# Changing a nanobody against a YtkA-like domain

A glutamate stood out at the site, reaching from a target strand into a cluster of nanobody arginine and tyrosine side chains. The target was a YtkA-like domain-containing protein from Herpetosiphon. All structures and outcomes here were computed, and none was checked by experiment.

Target sequence: MLLAVSITACGDNQAVQVPAPVEKTVDGVTLKLTSESPLTPNTDQTWVINVSQNGQPVDNADVYLDIDMPSMPMGQNKPLAKGEGNGNYRAQGIYTMGGAWSVSVFAEFAGKEYQANFDFNVPE

Starting nanobody: DVQLQASGGGSVQAGGSLRLSCVASQNIDILTKIGWYRQVPGSQRERVALIHDDTPEYAGSVEGRFTISRDNAKNSIYLQMNNLKPEDSAVYYCRAMSRSVYWGQGTQVTVSS

Predicted structure:
Amino acid sequence: MLLAVSITACGDNQAVQVPAPVEKTVDGVTLKLTSESPLTPNTDQTWVINVSQNGQPVDNADVYLDIDMPSMPMGQNKPLAKGEGNGNYRAQGIYTMGGAWSVSVFAEFAGKEYQANFDFNVPE
Amino acid sequence: DVQLQASGGGSVQAGGSLRLSCVASQNIDILTKIGWYRQVPGSQRERVALIHDDTPEYAGSVEGRFTISRDNAKNSIYLQMNNLKPEDSAVYYCRAMSRSVYWGQGTQVTVSS
């Protein structure tokens, strides 16, 4: 009997643990969050945020994340994201432990602050 | 980690004045884009006043009535609000940046007709 295997050839645990990009649109502003690292506690994490308005990249925003664990609130953890052009911003930070995390993306431009919230589970 | 503590809110009649203060736990010389924001329930938080590269910037709705300043020796940022209007009623927050963004707790400003 021939076993039909549809296994992704490079399926190590780190590839499975990297979440797909997520996005939300608020008042014509789209905030897209991409994790570039496996979700691992107490290791450096990198995110790329893309900001666009009505399909056009926004390059002069102040962009930051709010990385929060709702079940165990800690001090402020709001890393700034550095602009890279084409509406892209890069942030670094850390999940301090495993569990459920809330990551909010903030982008401020033209005097208004736009927000999108995303939830992640960080394995222990 | 930077802690910001805002104070000076209260109730005032239209045409009155209030002065908001925000005290930082660290030397504000190393912080950038130090400013004041406000929010009414159900709305996006909006910028009121900001110091960027030592230059004040104001929202059009407050220009000429509000003055932002800082006193590095006291690690403090101020917002002098003159000729207050009912539409200025909001929770006011101070904010500062370095590699991270730091927000103070809000202070309520209520302006009655």

Numbering is sequential along each chain and follows no antibody scheme. The glutamate, target Glu108, met binder Tyr37, Arg47 and Arg95, while binder Lys33 paired with target Asp62. The nanobody's third binding loop, CDR3, ran alongside target Lys78, Pro79 and Leu80. Each trial was built on, and compared with, the best design so far.

## Trial 1: Ser98Arg and Tyr102Met

Ser98Arg with Tyr102Met was expected to hurt binding. Old and new residues alike only grazed target Leu80 and Gln76, and binder Arg95 gained a salt bridge to target Asp62, so the contacts did not explain the loss.

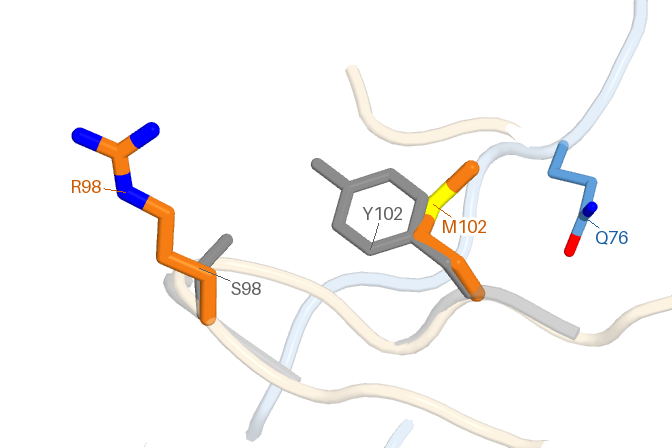
Tyr102Met and Ser98Arg, with old side chains in gray, new ones in orange and target Gln76 in blue. Each close-up shows one of several predicted models, with close polar atoms joined by dashes; a bond that most other predictions lack is treated as absent in the text.

## Trial 2: Ser100Gly and Tyr102Pro

Ser100Gly and Tyr102Pro were predicted to be very damaging. The original residues touched the target only lightly, yet the variant could not be placed reliably. Flexible glycine and constrained proline may have disturbed the shape of CDR3.

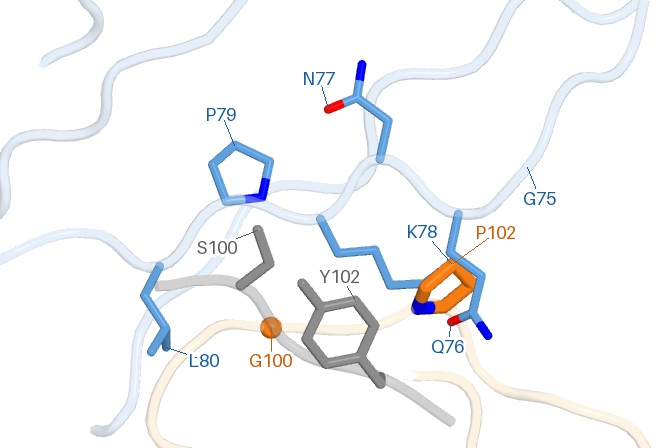
Ser100Gly and Tyr102Pro laid onto the earlier pose, beside target Gly75 through Leu80.

## Trial 3: Ser98Ile and Ser100Asn

Pairing Ser98Ile with Ser100Asn gave a large predicted loss. Both serines had skimmed the target loop, but with no dependable model of the new complex, the cause stayed unclear.

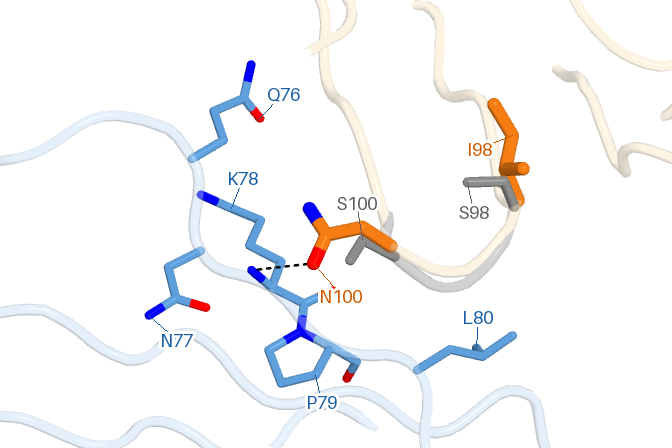
Ser100Asn and Ser98Ile beside target Gln76 through Leu80.

## Trial 4: His52Glu, Ser98Arg and Ser100Tyr

His52Glu, Ser98Arg and Ser100Tyr were predicted to be tolerated, without benefit, and were not kept. Tyr100 packed against target Lys78 and Pro79, which serine had only brushed, while positions 52 and 98 added no contact. Target Asp62 gained a salt bridge from binder Arg95 but lost packing from binder Met97, so gains and losses may have cancelled.

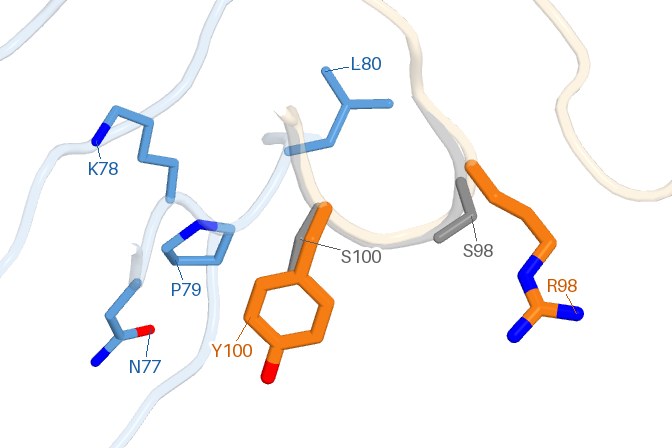
Ser100Tyr and Ser98Arg with target Asn77 through Leu80.

## Trial 5: Arg99Leu, Ser100Tyr and Val101Pro

Together, Arg99Leu, Ser100Tyr and Val101Pro were predicted to destabilize the complex severely, leaving no trustworthy arrangement. Binder residues 99 and 101 had formed backbone hydrogen bonds with target Leu80 and Lys78. Proline lacks an amide hydrogen and may have broken that pairing.

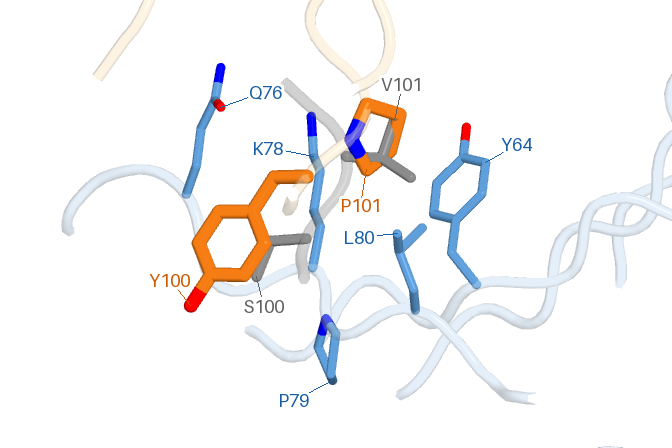
Val101Pro and Ser100Tyr near target Tyr64, Lys78, Pro79 and Leu80.

## Trial 6: Glu57Thr and Ser100Tyr

Glu57Thr with Ser100Tyr was predicted to be advantageous, and both were carried forward. Tyr100 again lay against target Lys78 and Pro79, whose hydrocarbon portions suit an aromatic ring. That packing plausibly helped, although Thr57, which like the glutamate made no lasting contact, could also have contributed.

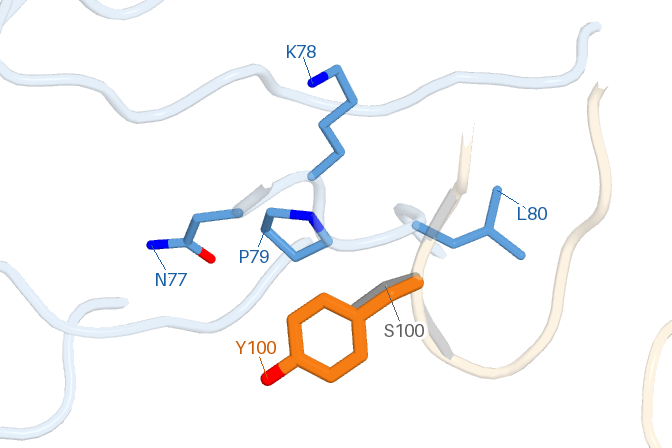
Ser100Tyr beside target Asn77 through Leu80.

## Trial 7: Ser98Tyr and Tyr100Gly

Ser98Tyr and Tyr100Gly were expected to hurt greatly. Glycine gave up the packing on target Lys78 and Pro79, Tyr98 found no stable partner, and binder Arg99 lost its backbone bond to target Leu80. A ring at 98 apparently could not replace one at 100.

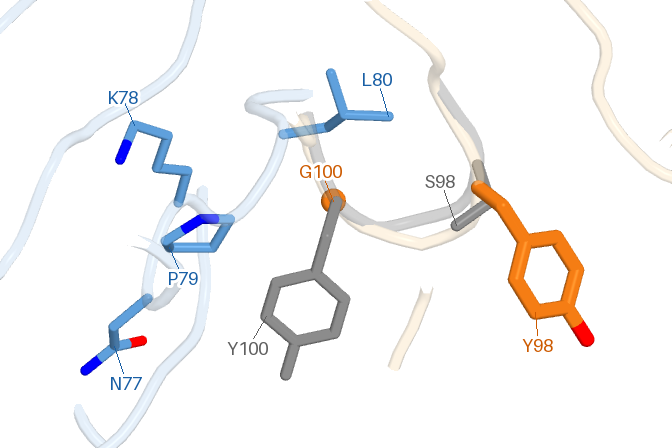
Tyr100Gly and Ser98Tyr with target Asn77 through Leu80.

## Trial 8: Lys33Arg, Arg99Leu and Tyr100Gly

Combining Lys33Arg, Arg99Leu and Tyr100Gly was predicted to be very harmful. No reliable binding geometry emerged. Removing the ring or altering the partner of target Asp62 might have been responsible, but the changes were not separated.

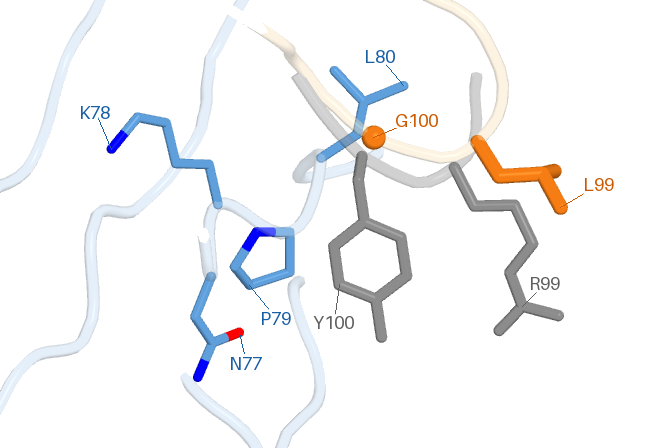
Tyr100Gly and Arg99Leu near target Asn77 through Leu80.

## Trial 9: Leu31Phe, Ser98Gly and Arg99Glu

Leu31Phe, Ser98Gly and Arg99Glu brought a predicted gain and were all retained. Their own contacts were unchanged: Glu99 kept the bond to target Leu80, as a backbone bond can despite a reversed side-chain charge. Elsewhere, binder Tyr102 settled against target Gln76 and binder Arg95 gained a salt bridge to target Asp62, suggesting an indirect benefit.

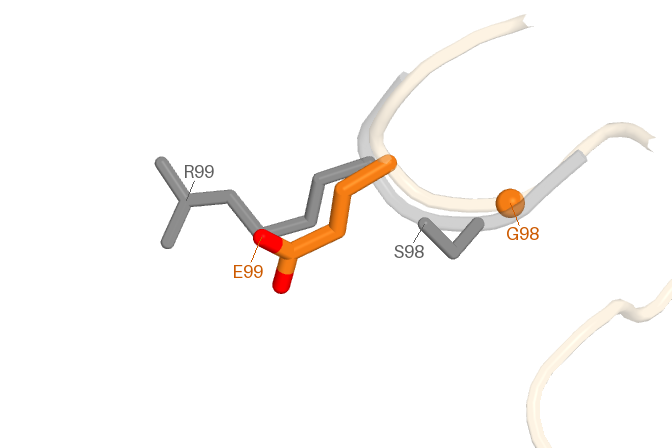
Arg99Glu and Ser98Gly, with no target residue close enough to draw.

## Trial 10: Ile34Leu, His52Glu and Pro56Ile

Ile34Leu, His52Glu and Pro56Ile were predicted to stabilize the complex and joined the best design so far. None of these positions held a steady contact with the target before or after, so the contacts offered no explanation.

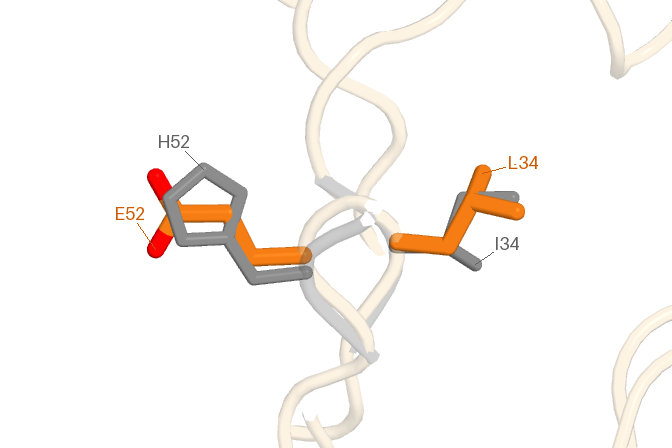
Ile34Leu and His52Glu, with no target residue within drawing range.

## Trial 11: Arg95Lys, Tyr100Val and Val101Tyr

Arg95Lys, Tyr100Val and Val101Tyr were predicted to be highly damaging. Lys95 still paired with target Glu108 and also reached Glu113, but Val100 lost the ring's packing. Tyr101 leaned on target Tyr64 and Lys78, while the backbone bonds to Lys78 and Leu80 disappeared. Its bulk may have pushed the loops apart.

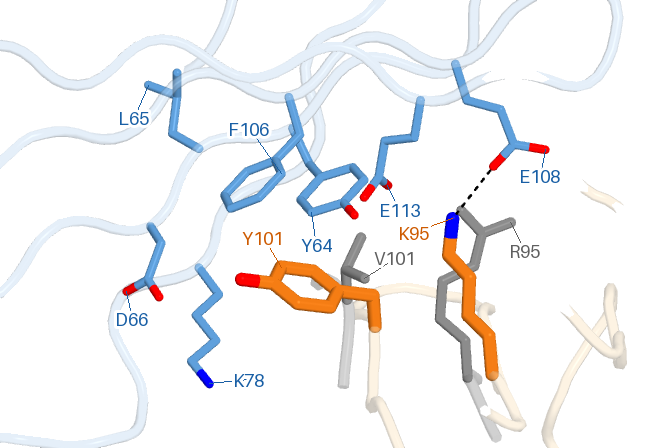
Val101Tyr and Arg95Lys among target Tyr64, Lys78, Glu108 and Glu113.

## Trial 12: Tyr100Ala, Val101Glu and Tyr102Ser

Tyr100Ala, Val101Glu and Tyr102Ser produced a large predicted loss, and the nanobody's placement became uncertain. The old side chains had covered target Lys78, Pro79, Tyr64 and Gln76. Small or charged replacements probably matched that surface poorly.

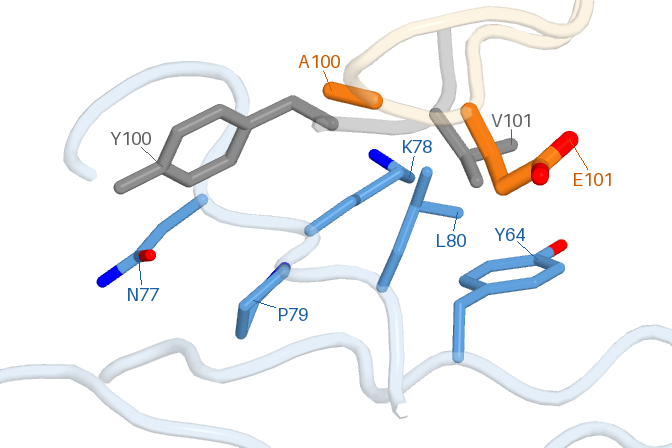
Val101Glu and Tyr100Ala with target Tyr64 and Asn77 through Leu80.

## Trial 13: Tyr100Gly, Val101Leu and Tyr102Trp

Introducing Tyr100Gly, Val101Leu and Tyr102Trp was expected to hurt badly. Leu101 packed against target Tyr64 and Leu80, but Gly100 and Trp102 lost their predecessors' packing. Hydrogen bonds to target Gln76, Lys78 and Leu80 also vanished, as though CDR3 had slipped.

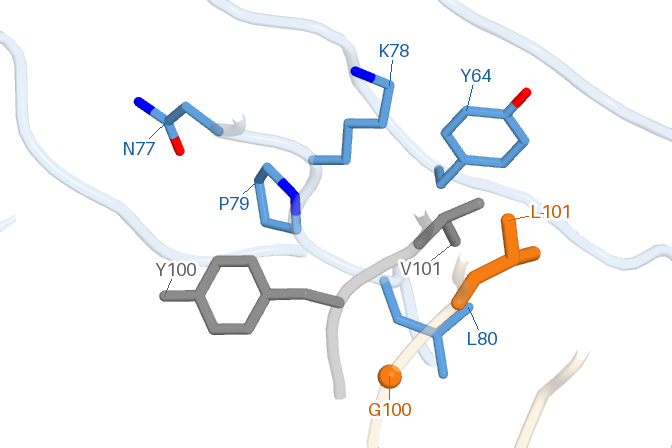
Val101Leu and Tyr100Gly beside target Tyr64 and Asn77 through Leu80.

## Trial 14: Arg95Tyr, Gly98Glu and Tyr102Phe

Arg95Tyr, Gly98Glu and Tyr102Phe were predicted to destabilize the complex strongly. Positions 98 and 102 kept their contacts, but neutral Tyr95 could not form the salt bridge to target Glu108, and binder Lys33 and Met97 stopped packing against target Asp62. Losing a positive charge amid these acids was a likely cause.

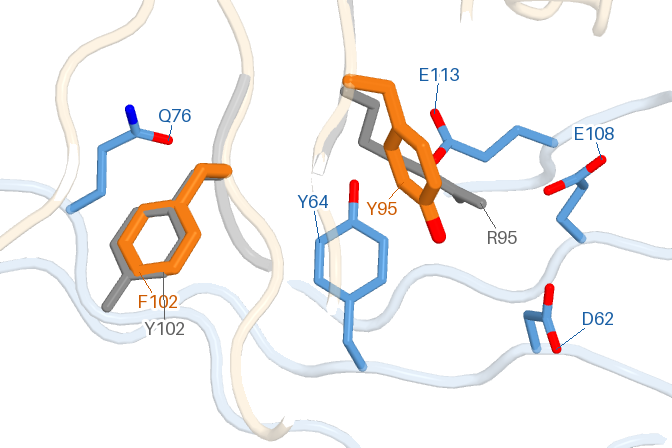
Arg95Tyr and Tyr102Phe with target Asp62, Tyr64, Gln76 and Glu108.

## Trial 15: Glu99Gly and Tyr100His

Glu99Gly with Tyr100His was predicted to be harmful. The backbone bond to target Leu80 and the packing on Lys78 and Pro79 survived, leaving the loss unexplained by contacts. Glycine may have loosened the loop, or the smaller, more polar ring may have packed less well.

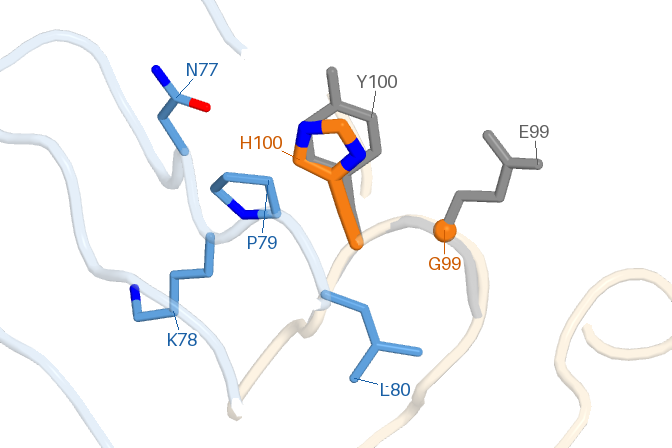
Tyr100His and Glu99Gly near target Asn77 through Leu80.

## Trial 16: Asp54Gly, Gly98Arg and Tyr100Phe

Asp54Gly, Gly98Arg and Tyr100Phe were predicted to be harmless but no better, and were not adopted. Position 54 still had no steady contact, and 98 only grazed target Leu80. Phe100 preserved the packing on target Lys78 and Pro79, suggesting that tyrosine's hydroxyl was dispensable.

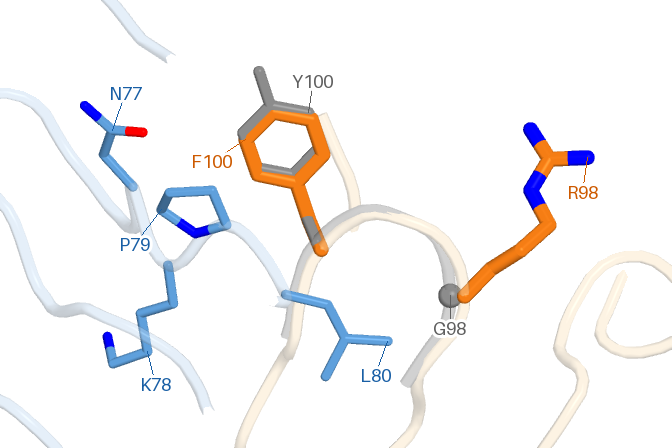
Tyr100Phe and Gly98Arg beside target Asn77 through Leu80.

## Trial 17: Gly98Leu and Val101Leu

Gly98Leu plus Val101Leu gave a large predicted loss. Leu101 kept valine's contacts and added target Leu80, which Leu98 merely brushed, while binder Lys33 lost its packing on target Asp62. These modest shifts hardly explained the result, though crowding was possible.

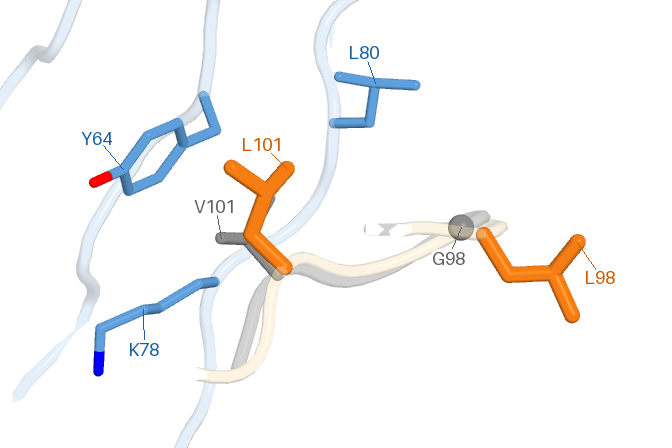
Val101Leu and Gly98Leu with target Tyr64, Lys78 and Leu80.

## Trial 18: Lys33Arg, Arg95Pro and Gly98Asn

Lys33Arg, Arg95Pro and Gly98Asn were predicted to be severely damaging. Arg33 kept the salt bridge to target Asp62 without the packing, Pro95 abandoned target Glu108, and binder Met97 no longer rested on target Asp62 or Leu80. New polar contacts from binder Arg45 and Arg47 apparently could not compensate.

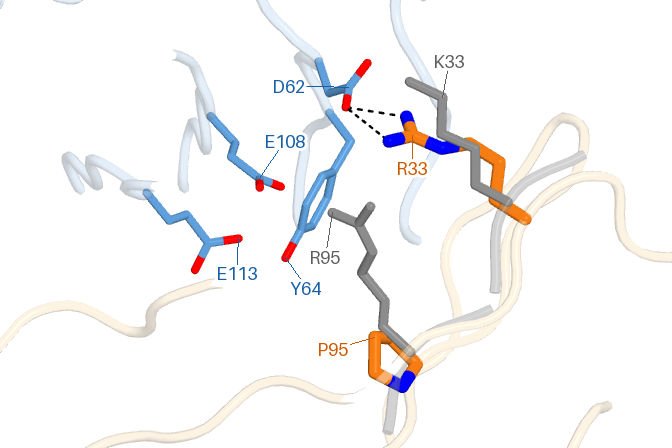
Lys33Arg and Arg95Pro among target Asp62, Tyr64, Glu108 and Glu113.

## Trial 19: Met97Glu, Glu99Arg and Tyr100Phe

Met97Glu, Glu99Arg and Tyr100Phe were expected to hurt substantially. Positions 99 and 100 held their contacts, but Glu97 put a negative charge beside target Asp62, where methionine had packed, and binder Arg95 lost its salt bridge to target Glu108. Repulsion was the likeliest explanation.

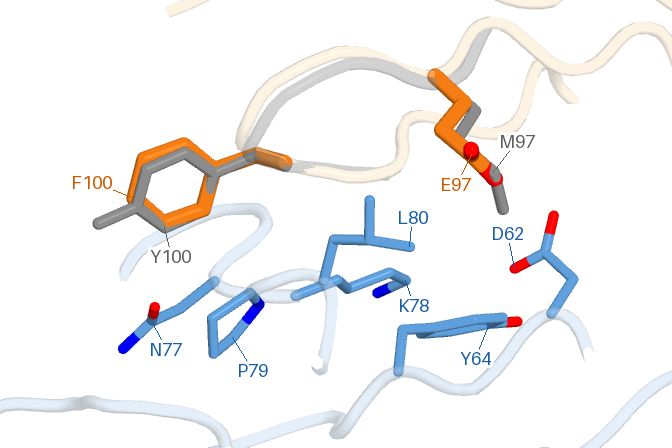
Tyr100Phe and Met97Glu near target Asp62, Tyr64 and Asn77 through Leu80.

## The final design and what the predictions favor

The best design overall came from trial 10 and carried Leu31Phe, Ile34Leu, His52Glu, Pro56Ile, Glu57Thr, Ser98Gly, Arg99Glu and Ser100Tyr. It showed a large predicted gain over the start, with a confidently modelled interface.

Final nanobody: DVQLQASGGGSVQAGGSLRLSCVASQNIDIFTKLGWYRQVPGSQRERVALIEDDTITYAGSVEGRFTISRDNAKNSIYLQMNNLKPEDSAVYYCRAMGEYVYWGQGTQVTVSS

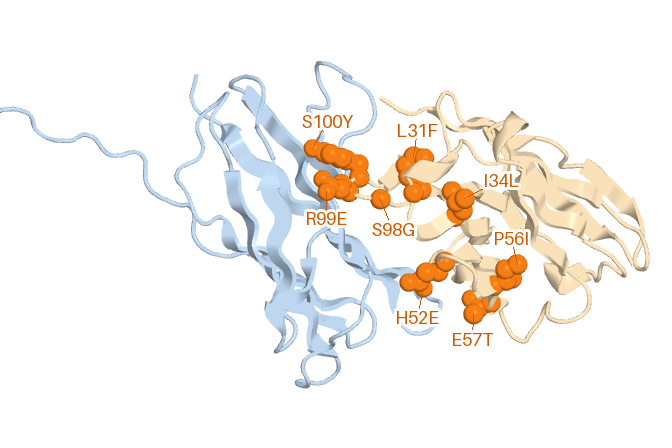
The final complex, with the target in pale blue, the binder in pale orange and changed side chains as orange spheres.

Opposite the target's acids, the predictions favor positive binder side chains: Lys33 for Asp62, Arg47 and Arg95 for Glu108, and Arg45 for Glu113. Binder Tyr37, Gln44 and Trp103 added hydrogen bonds, although no framework contact residue was varied.

Along the target loop, they favor a CDR3 whose backbone at 99 and 101 pairs with target Leu80 and Lys78. The preferred binder side chains are an uncharged methionine at 97, tyrosine or phenylalanine at 100 over target Lys78 and Pro79, a compact valine at 101 against target Tyr64, and tyrosine at 102 beside target Gln76.

They disfavor an acid at 97, loss of the positive charge at 95 or the ring at 100, larger residues at 101, and proline at 95, 101 or 102. Because every trial combined changes, these single-position preferences remain inferences.